Interviewer: The target is a BlaI/MecI/CopY family transcriptional regulator from Verrucomicrobiaceae.

Target sequence: MARKKKPEPLSGLSRRETQIMEILFELGEATVGAVTERLPDELSPNGVRTMLMILEGKGRVTRRKEGREFFYKPSTDPAIAGQSALQQVLRVFFDGSLKQALQARFTGEGAAPDAAEIAELEALVREAKKQAKKGEQP

Starting nanobody, numbered sequentially: QVQLQESGGGLVQAGGSLRLSCAASAAVSDFEYVGWYRQAPGKERAAAAAASKGGGTYAADSVKGRFTISRDNAKNTVYLQMNSLKPEDTAVYYCAARFGDPNDRLYWGQGTQVTVSS

Structure prediction before any mutation:
């Protein structure tokens, strides 16, 4: 069988499918009941079960059995899905520039980062600088 | 190991009907889930219609009111009735099914070609 291409998270999904995937990414994994509780009141547990099986057929979820219950989770790691979404935003709106995205975040209408968040960002940049130096030296 | 085999595909004129069959190769319990997926040339596989035990159903907007799933448990077979066919329904159709068995896996058929001419 040819090597499977990893699908982009959330692309090619209907509105309802996207809602369900977002719930699964938020919870990590969930039963039909847990997904149903988080969806609008108009979709029954049987409808949710059918949608989860459709998503499994699309390769977007997997399930495991524990006792008498099934637990569904995204096929893609949430960190990887988040990274892909971030790269798309950077590409579309910020010329692929993390600097431009951060400038927008710091000067935007929403709440500015507090001192603790800035310190955490400085630590991340410091660590990234160390990794860049390792890549330059043999 | 259960094998699924689709049949009933072929060439049909727009406005016509076809009934696809999906038969399990061995005795199985009731179908927990059946999904009919289709893949047009150059496109990703998409769900067309699905049904699960307990009455949950799905149909893509493009096929609502035209495609109906039914089953014959005595024959271990499910059907997709396709009415009012359009050229855009042209695709390879795949059956995917899950049974209430200990393996808890989704089984796939090999596909059957449906071609709708104008």
């Amino acid at each position: 069988m040819a090597r499977k291409k990893k699908p982009e998270p959330l692309s090619g999904l209907s509105r309802r499918e996207t809602q369900i995937m977002e719930i699964l990414f938020e919870l990590g994994e969930a039963t039909v009941g847990a997904v149903t509780e988080r969806l609008p009141d108009e979709l029954s547990p049987n409808g949710v079960r059918t949608m989860l099986m459709i998503l499994e057929g699309k390769g977007r979820v997997t399930r495991r059995k524990e006792g008498r219950e099934f637990f569904y989770k995204p096929s893609t790691d949430p960190a990887i899905a988040g990274q892909s979404a971030l790269q798309q935003v950077l590409r579309v709106f910020f010329d692929g520039s993390l600097k431009q995205a951060l400038q927008a975040r710091f000067t935007g209408e929403g709440a500015a980062p507090d001192a603790a968040e800035i310190a955490e960002l400085e630590a991340l940049v410091r660590e990234a600088k160390k990794q860049a130096k390792k890549g330059e030296q043999p | 190991q259960v094998q699924l085999q689709e049949s009933g595909g072929g060439l049909v004129q727009a406005g016509g009907s076809l009934r696809l069959s999906c038969a399990a190769s061995a005795a199985v319990s009731d179908f927990e889930y059946v999904g009919w997926y289709r893949q047009a040339p150059g496109k990703e596989r998409a769900a067309a219609a699905a049904a699960s035990k307990g009455g949950g159903t799905y149909a893509a907007d493009s096929v609502k009111g035209r495609f109906t799933i039914s089953r014959d448990n005595a024959k271990n077979t499910v059907y997709l009735q396709m009415n009012s066919l359009k050229p855009e329904d042209t695709a390879v159709y795949y059956c995917a099914a899950r049974f209430g068995d200990p393996n808890d896996r989704l089984y796939w058929g090999q596909g059957t070609q449906v071609t709708v001419s104008s």

Designer: All structures and outcomes here come from prediction, not measurement.

Interviewer: What do the binder substitutions tyrosine 33 to isoleucine and glycine 54 to leucine do?

Designer: Tyr33 rests on target Met53 and Ile54, and Gly54's backbone hydrogen-bonds to target Asn46. The pair is expected to hurt greatly. No reliable complex emerges, so neither substitution can be singled out, and the starting design remains the reference.

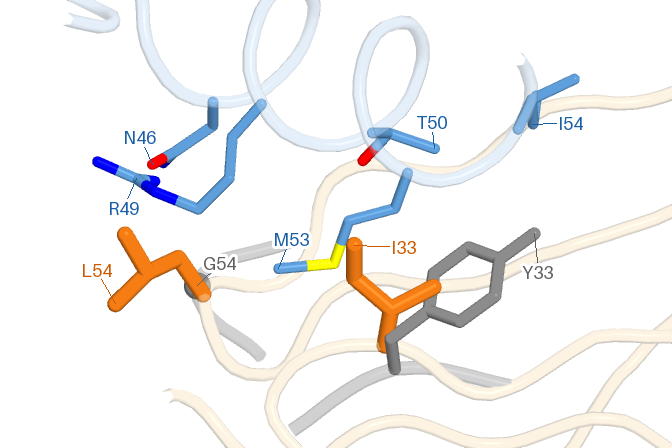
Tyrosine 33 to isoleucine and glycine 54 to leucine are overlaid on the earlier pose near target Asn46, Met53 and Ile54, with old side chains gray, new ones orange and target residues blue. In every panel, a dashed line is a polar contact in that particular model; the text counts only contacts that most of the models share.

Interviewer: And tyrosine 33 to phenylalanine with glycine 56 to asparagine?

Designer: Tyr33 covers target Met53 and Ile54, while Gly56's backbone hydrogen-bonds to target Thr50. This variant is predicted to bind more tightly and becomes the reference. Phe33 keeps both contacts, Asn56 meets target Asn46, and binder Gly54 loses its hydrogen bond. A ring without a hydroxyl may suit that hydrophobic patch, though either substitution could be responsible.

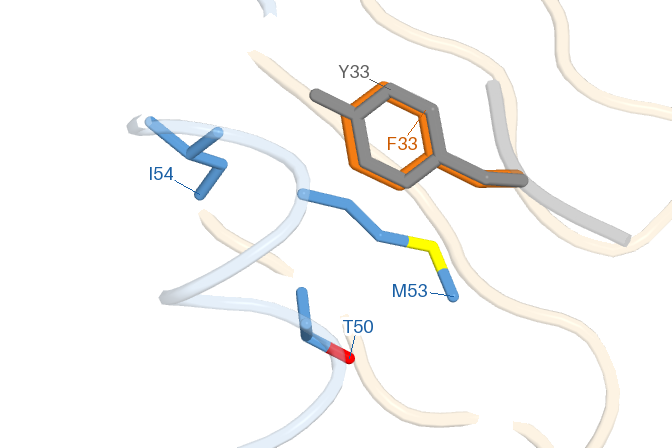
Tyrosine 33 to phenylalanine appears beside target Thr50, Met53 and Ile54.

Interviewer: What about asparagine 56 to tyrosine and arginine 98 to glycine?

Designer: Asn56 touches target Asn46; Arg98, in CDR3, forms a salt bridge with target Glu56 and lies against target Arg63. The change is computed to be highly unfavorable. No convincing pose remains, perhaps because glycine cannot make that bridge.

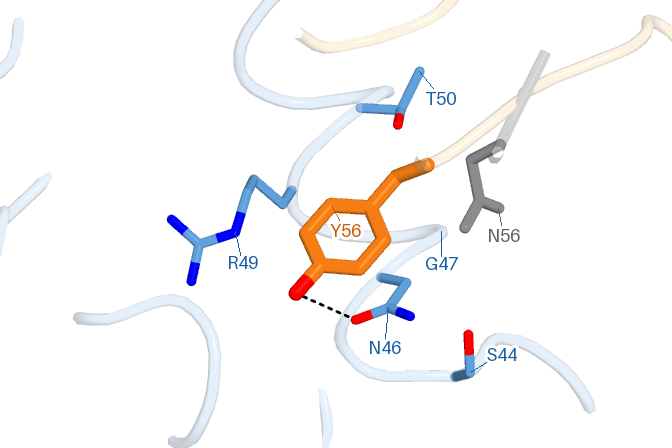
Asparagine 56 to tyrosine appears near target Asn46 and Thr50.

Interviewer: Glutamate 32 to arginine with serine 52 to alanine?

Designer: Glu32 pairs with target Arg63 and touches target Met53; Ser52 hydrogen-bonds to target Thr50. Predicted binding is far weaker, with no settled pose. Charge reversal beside an arginine and loss of the hydroxyl could both contribute.

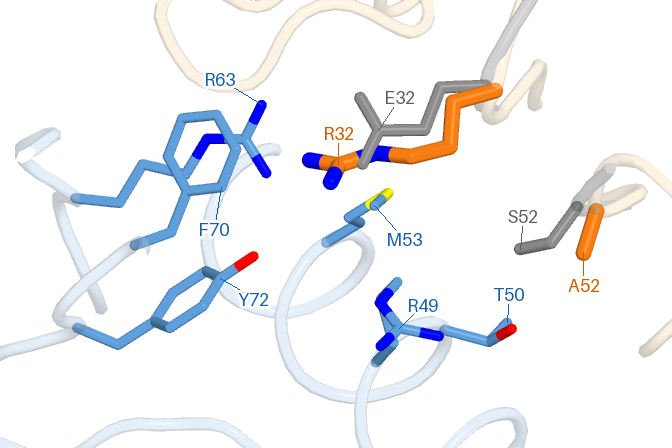
Glutamate 32 to arginine and serine 52 to alanine are overlaid near target Thr50, Met53 and Arg63.

Interviewer: How about lysine 53 to aspartate and leucine 106 to phenylalanine?

Designer: Binder Lys53 has no steady partner, and Leu106 touches target Glu56. Together the substitutions are expected to help, and both enter the reference. Asp53 and binder Glu32 now form salt bridges with target Arg49, while Phe106 spreads over target Met53, Glu56 and Gly57. Binder Asn56 also gains a hydrogen bond to target Thr50. Matched charges and broader coverage of the helix plausibly explain the gain.

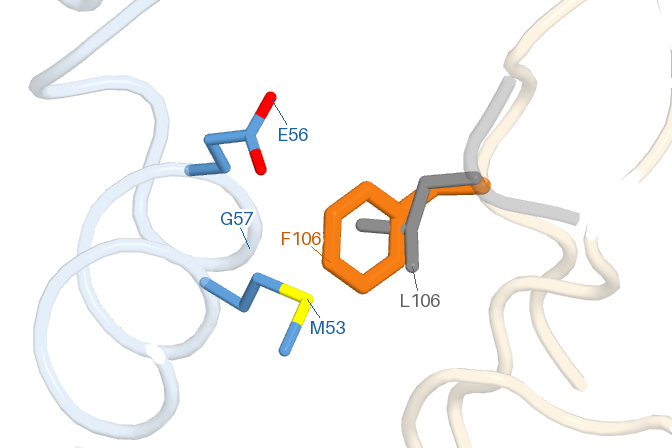
Leucine 106 to phenylalanine appears beside target Met53, Glu56 and Gly57.

Interviewer: Serine 52 to threonine with arginine 98 to lysine?

Designer: Ser52 hydrogen-bonds to target Thr50, and Arg98 pairs with target Glu56. This round is computed to be strongly unfavorable. Both substitutions are conservative, and without a dependable pose, contacts cannot explain it.

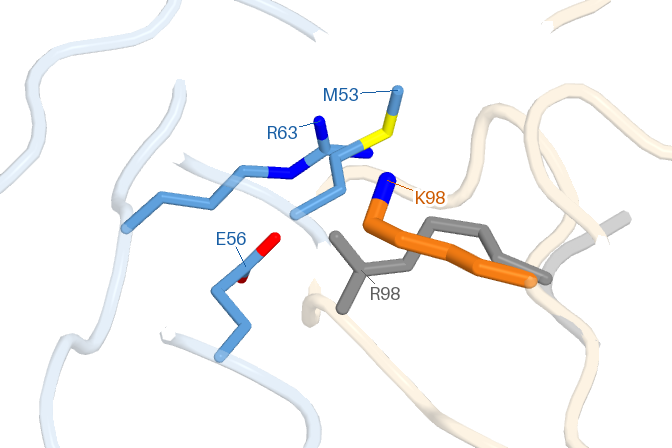
Arginine 98 to lysine is overlaid near target Glu56 and Arg63.

Interviewer: What follows from aspartate 53 to threonine and phenylalanine 106 to leucine?

Designer: Asp53 pairs with target Arg49, and Phe106 covers target Met53, Glu56 and Gly57. The variant is predicted to bind more weakly. Thr53 only grazes the arginine and Leu106 keeps just the glutamate, suggesting that the lost charge, the reduced packing or both matter.

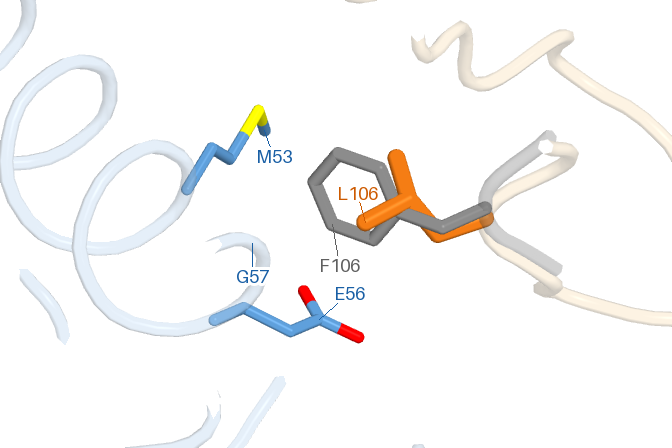
Phenylalanine 106 to leucine appears beside target Met53, Glu56 and Gly57.

Interviewer: And arginine 98 to lysine with aspartate 104 to serine?

Designer: Arg98 bridges to target Glu56, and Asp104 to target Arg63. The combination is computed to be favorable and becomes the reference. Lys98 keeps its bridge, still near the like charge of target Arg63, while Ser104 has no steady partner. Binder Tyr37 gains packing against target Ile54, and binder Pro102 against target Lys65, so the binder may settle more snugly. Lysine's acceptance here casts suspicion on the earlier Thr52.

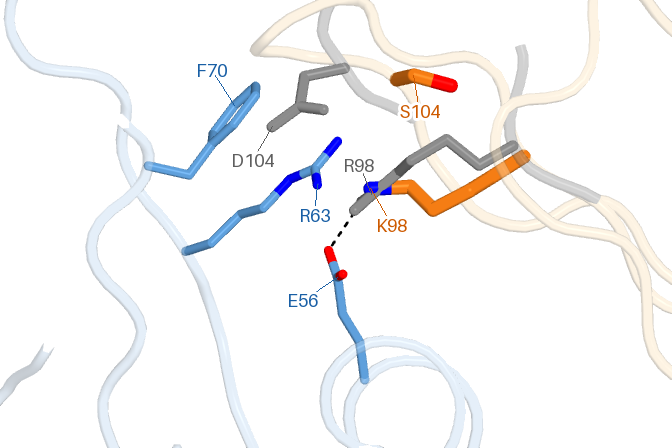
Arginine 98 to lysine and aspartate 104 to serine appear near target Glu56, Arg63 and Phe70.

Interviewer: Phenylalanine 99 to leucine with phenylalanine 106 to tyrosine?

Designer: Phe99 brushes target Arg63, and Phe106 lies on target Glu56 and Gly57. These substitutions are expected to hurt. Leu99 makes no lasting contact, and Tyr106 hydrogen-bonds to the target's Glu56 and Met53 backbone. However, the binder loses Lys98's salt bridge and Asn56's hydrogen bond. The new hydroxyl may compete with lysine for the glutamate.

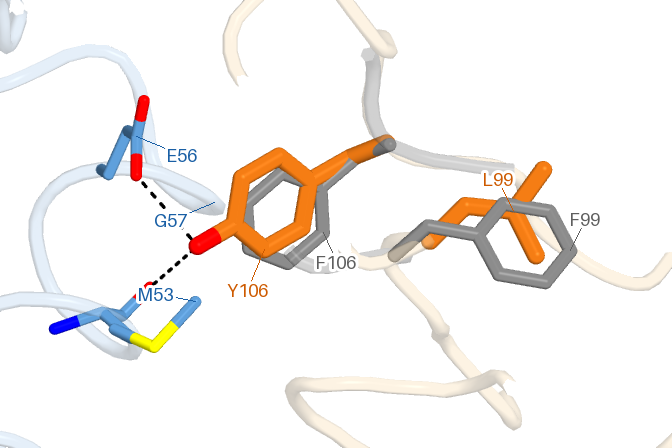
Phenylalanine 106 to tyrosine and phenylalanine 99 to leucine are shown with target Met53, Glu56 and Gly57.

Interviewer: What about glycine 100 to proline and phenylalanine 106 to valine?

Designer: Gly100 skims target Arg63 and Phe70; Phe106 covers target Glu56 and Gly57. Much weaker binding is predicted, with no credible placement. Proline might distort CDR3, and valine may be too short to reach the helix.

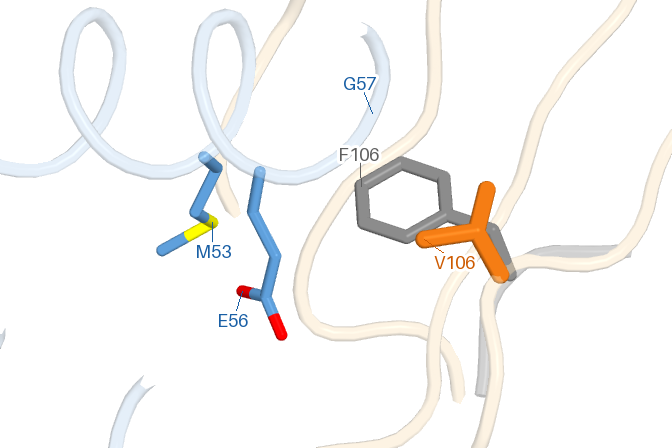
Phenylalanine 106 to valine appears near target Glu56 and Gly57.

Interviewer: Phenylalanine 33 to glutamine with aspartate 53 to proline?

Designer: Phe33 sits on target Met53 and Ile54, and Asp53 pairs with target Arg49. This is expected to hurt badly. The pose becomes uncertain, plausibly because a hydrophobic ring and a complementary charge disappear together.

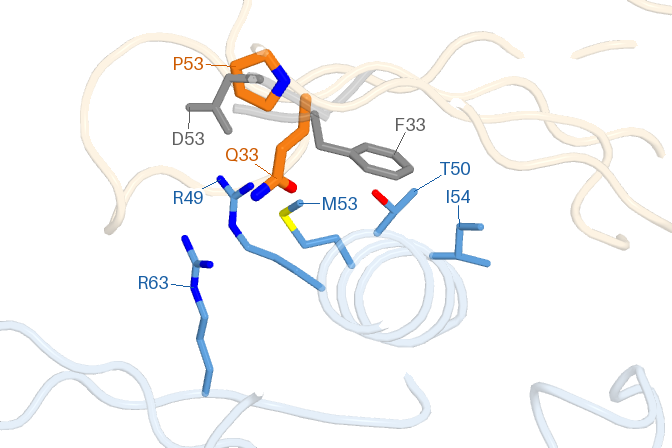
Phenylalanine 33 to glutamine and aspartate 53 to proline are overlaid near target Arg49, Met53 and Ile54.

Interviewer: How do glutamate 32 to proline and asparagine 56 to threonine fare?

Designer: Glu32 bridges target Arg49 and Arg63; Asn56 contacts target Asn46 and Thr50. The computed effect is very unfavorable, leaving no trustworthy complex. Removing the acid between two arginines is one possible cause.

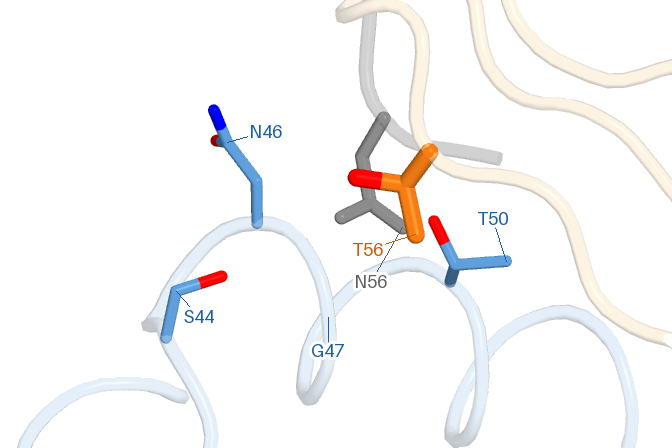
Asparagine 56 to threonine appears near target Asn46 and Thr50.

Interviewer: Alanine 50 to valine with phenylalanine 106 to tyrosine?

Designer: Binder Ala50 nestles against target Ile54, and Phe106 against target Glu56 and Gly57. The variant is predicted to bind far more weakly and lacks a clear pose. Tyr106 retained one earlier, so I suspect crowding by valine.

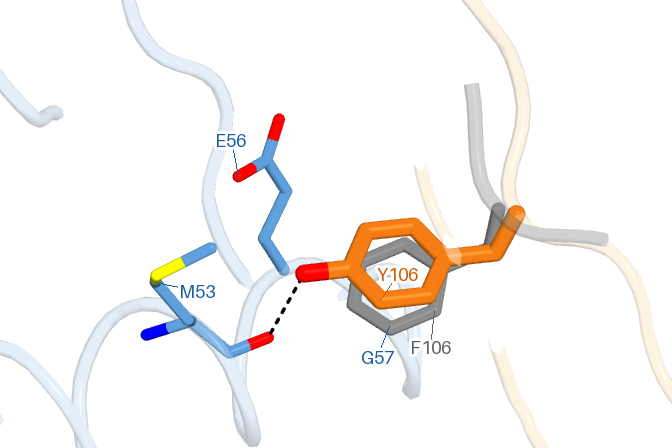
Phenylalanine 106 to tyrosine appears beside target Glu56 and Gly57.

Interviewer: And phenylalanine 33 to tyrosine with phenylalanine 106 to leucine?

Designer: Phe33 contacts target Met53 and Ile54; Phe106 contacts target Glu56 and Gly57. Reverting both is expected to hurt severely. No reliable arrangement emerges, although the starting design had one with both residues, so the contacts leave the size of this loss unexplained.

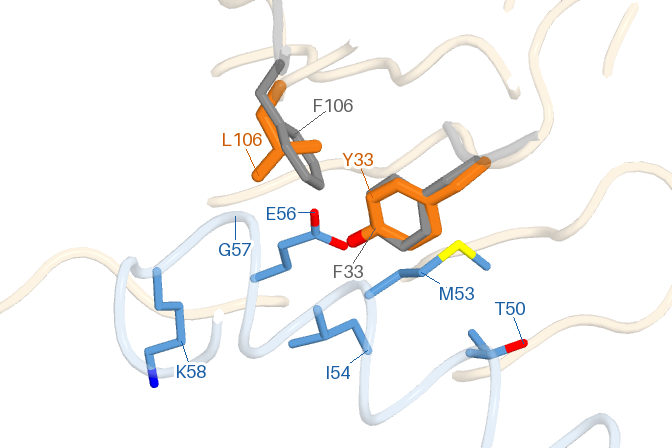
Phenylalanine 33 to tyrosine and phenylalanine 106 to leucine are overlaid near target Met53, Ile54, Glu56 and Gly57.

Interviewer: Phenylalanine 33 to isoleucine with glycine 54 to phenylalanine?

Designer: Phe33 lies over target Met53 and Ile54, while Gly54 just reaches target Asn46. The pair is computed to be strongly unfavorable, with no dependable pose. As in the first round, losing the ring at 33 or adding bulk at 54 could be responsible.

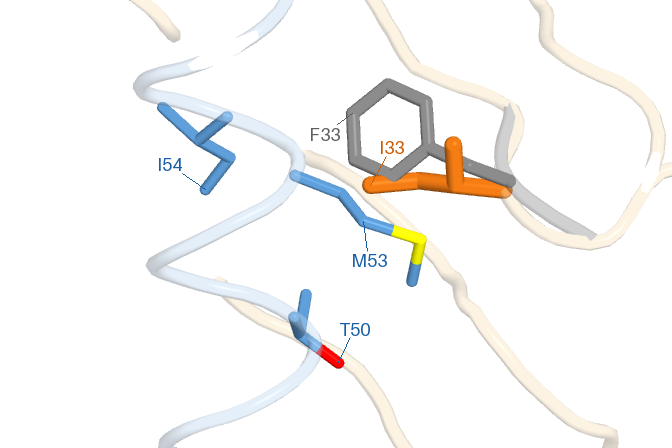
Phenylalanine 33 to isoleucine is overlaid near target Met53 and Ile54.

Interviewer: What about glutamate 32 to aspartate and glycine 100 to phenylalanine?

Designer: Glu32 bridges target Arg49 and Arg63, and Gly100 grazes target Arg63 and Phe70. Predicted binding weakens sharply. Asp32 keeps only the Arg49 bridge, Phe100 makes little contact, and the binder loses Asp53's salt bridge and Asn56's hydrogen bond. Aspartate may be too short to serve both arginines.

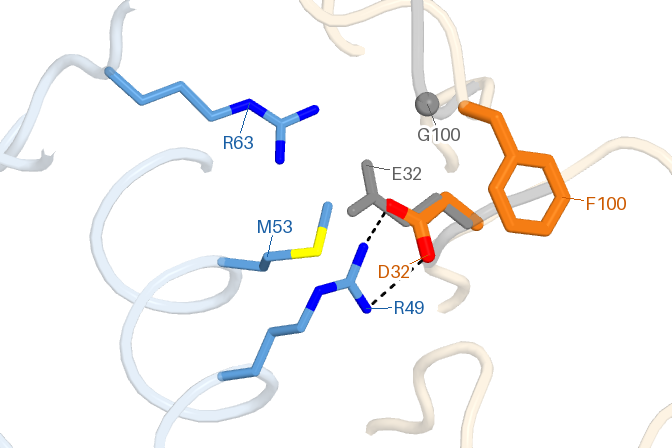
Glutamate 32 to aspartate and glycine 100 to phenylalanine appear near target Arg49, Met53 and Arg63.

Interviewer: Glycine 54 to tyrosine with phenylalanine 106 to leucine?

Designer: Gly54 brushes target Asn46, and Phe106 rests on target Glu56 and Gly57. This round is expected to hurt greatly, and yields no convincing complex. Tyrosine might strain CDR2 while leucine covers less of the helix.

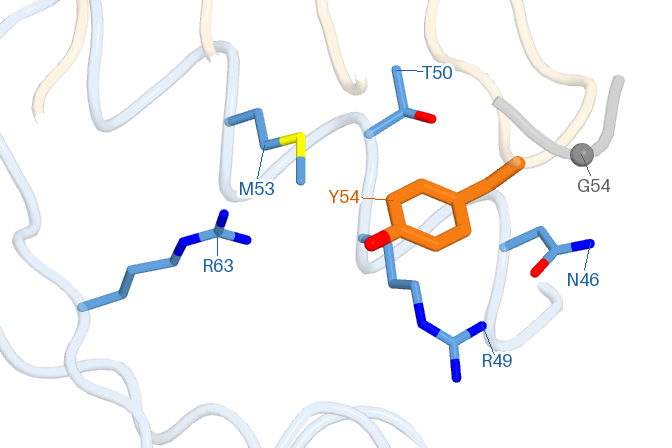
Glycine 54 to tyrosine appears near target Asn46, Arg49 and Thr50.

Interviewer: Which design comes out best overall?

Designer: The round eight reference, carrying Phe33, Asp53, Asn56, Lys98, Ser104 and Phe106, is predicted to bind far more tightly than the start.

Its sequence: QVQLQESGGGLVQAGGSLRLSCAASAAVSDFEFVGWYRQAPGKERAAAAAASDGGNTYAADSVKGRFTISRDNAKNTVYLQMNSLKPEDTAVYYCAAKFGDPNSRFYWGQGTQVTVSS

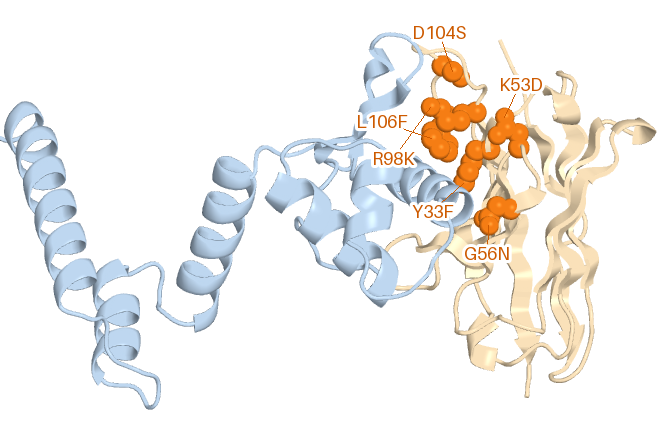
The final complex shows the target in pale blue and the binder in pale orange, with side chains that differ from the start as orange spheres.

Interviewer: What does this target want from a binder?

Designer: The predictions favor hydrophobic coverage of its helix: binder Phe33 on target Met53 and Ile54, binder Tyr37, Ala50 and Tyr58 around that same isoleucine, and binder Phe106 and Trp108 over target Gly57.

Around that patch they favor matched charges, with binder Glu32 reaching target Arg49 and Arg63, binder Asp53 joining it at Arg49, and a positive side chain at binder position 98 facing target Glu56. The binder's small polar Ser52 and Asn56 hydrogen-bond to target Thr50.

In the binder, they argue against bulk at 50, 52, 54 or 100, proline at 32, 53 or 100, shortening or reversing the acid at 32, and replacing Phe33 or Phe106. Substitutions always come in pairs here, so each single-position preference remains an inference.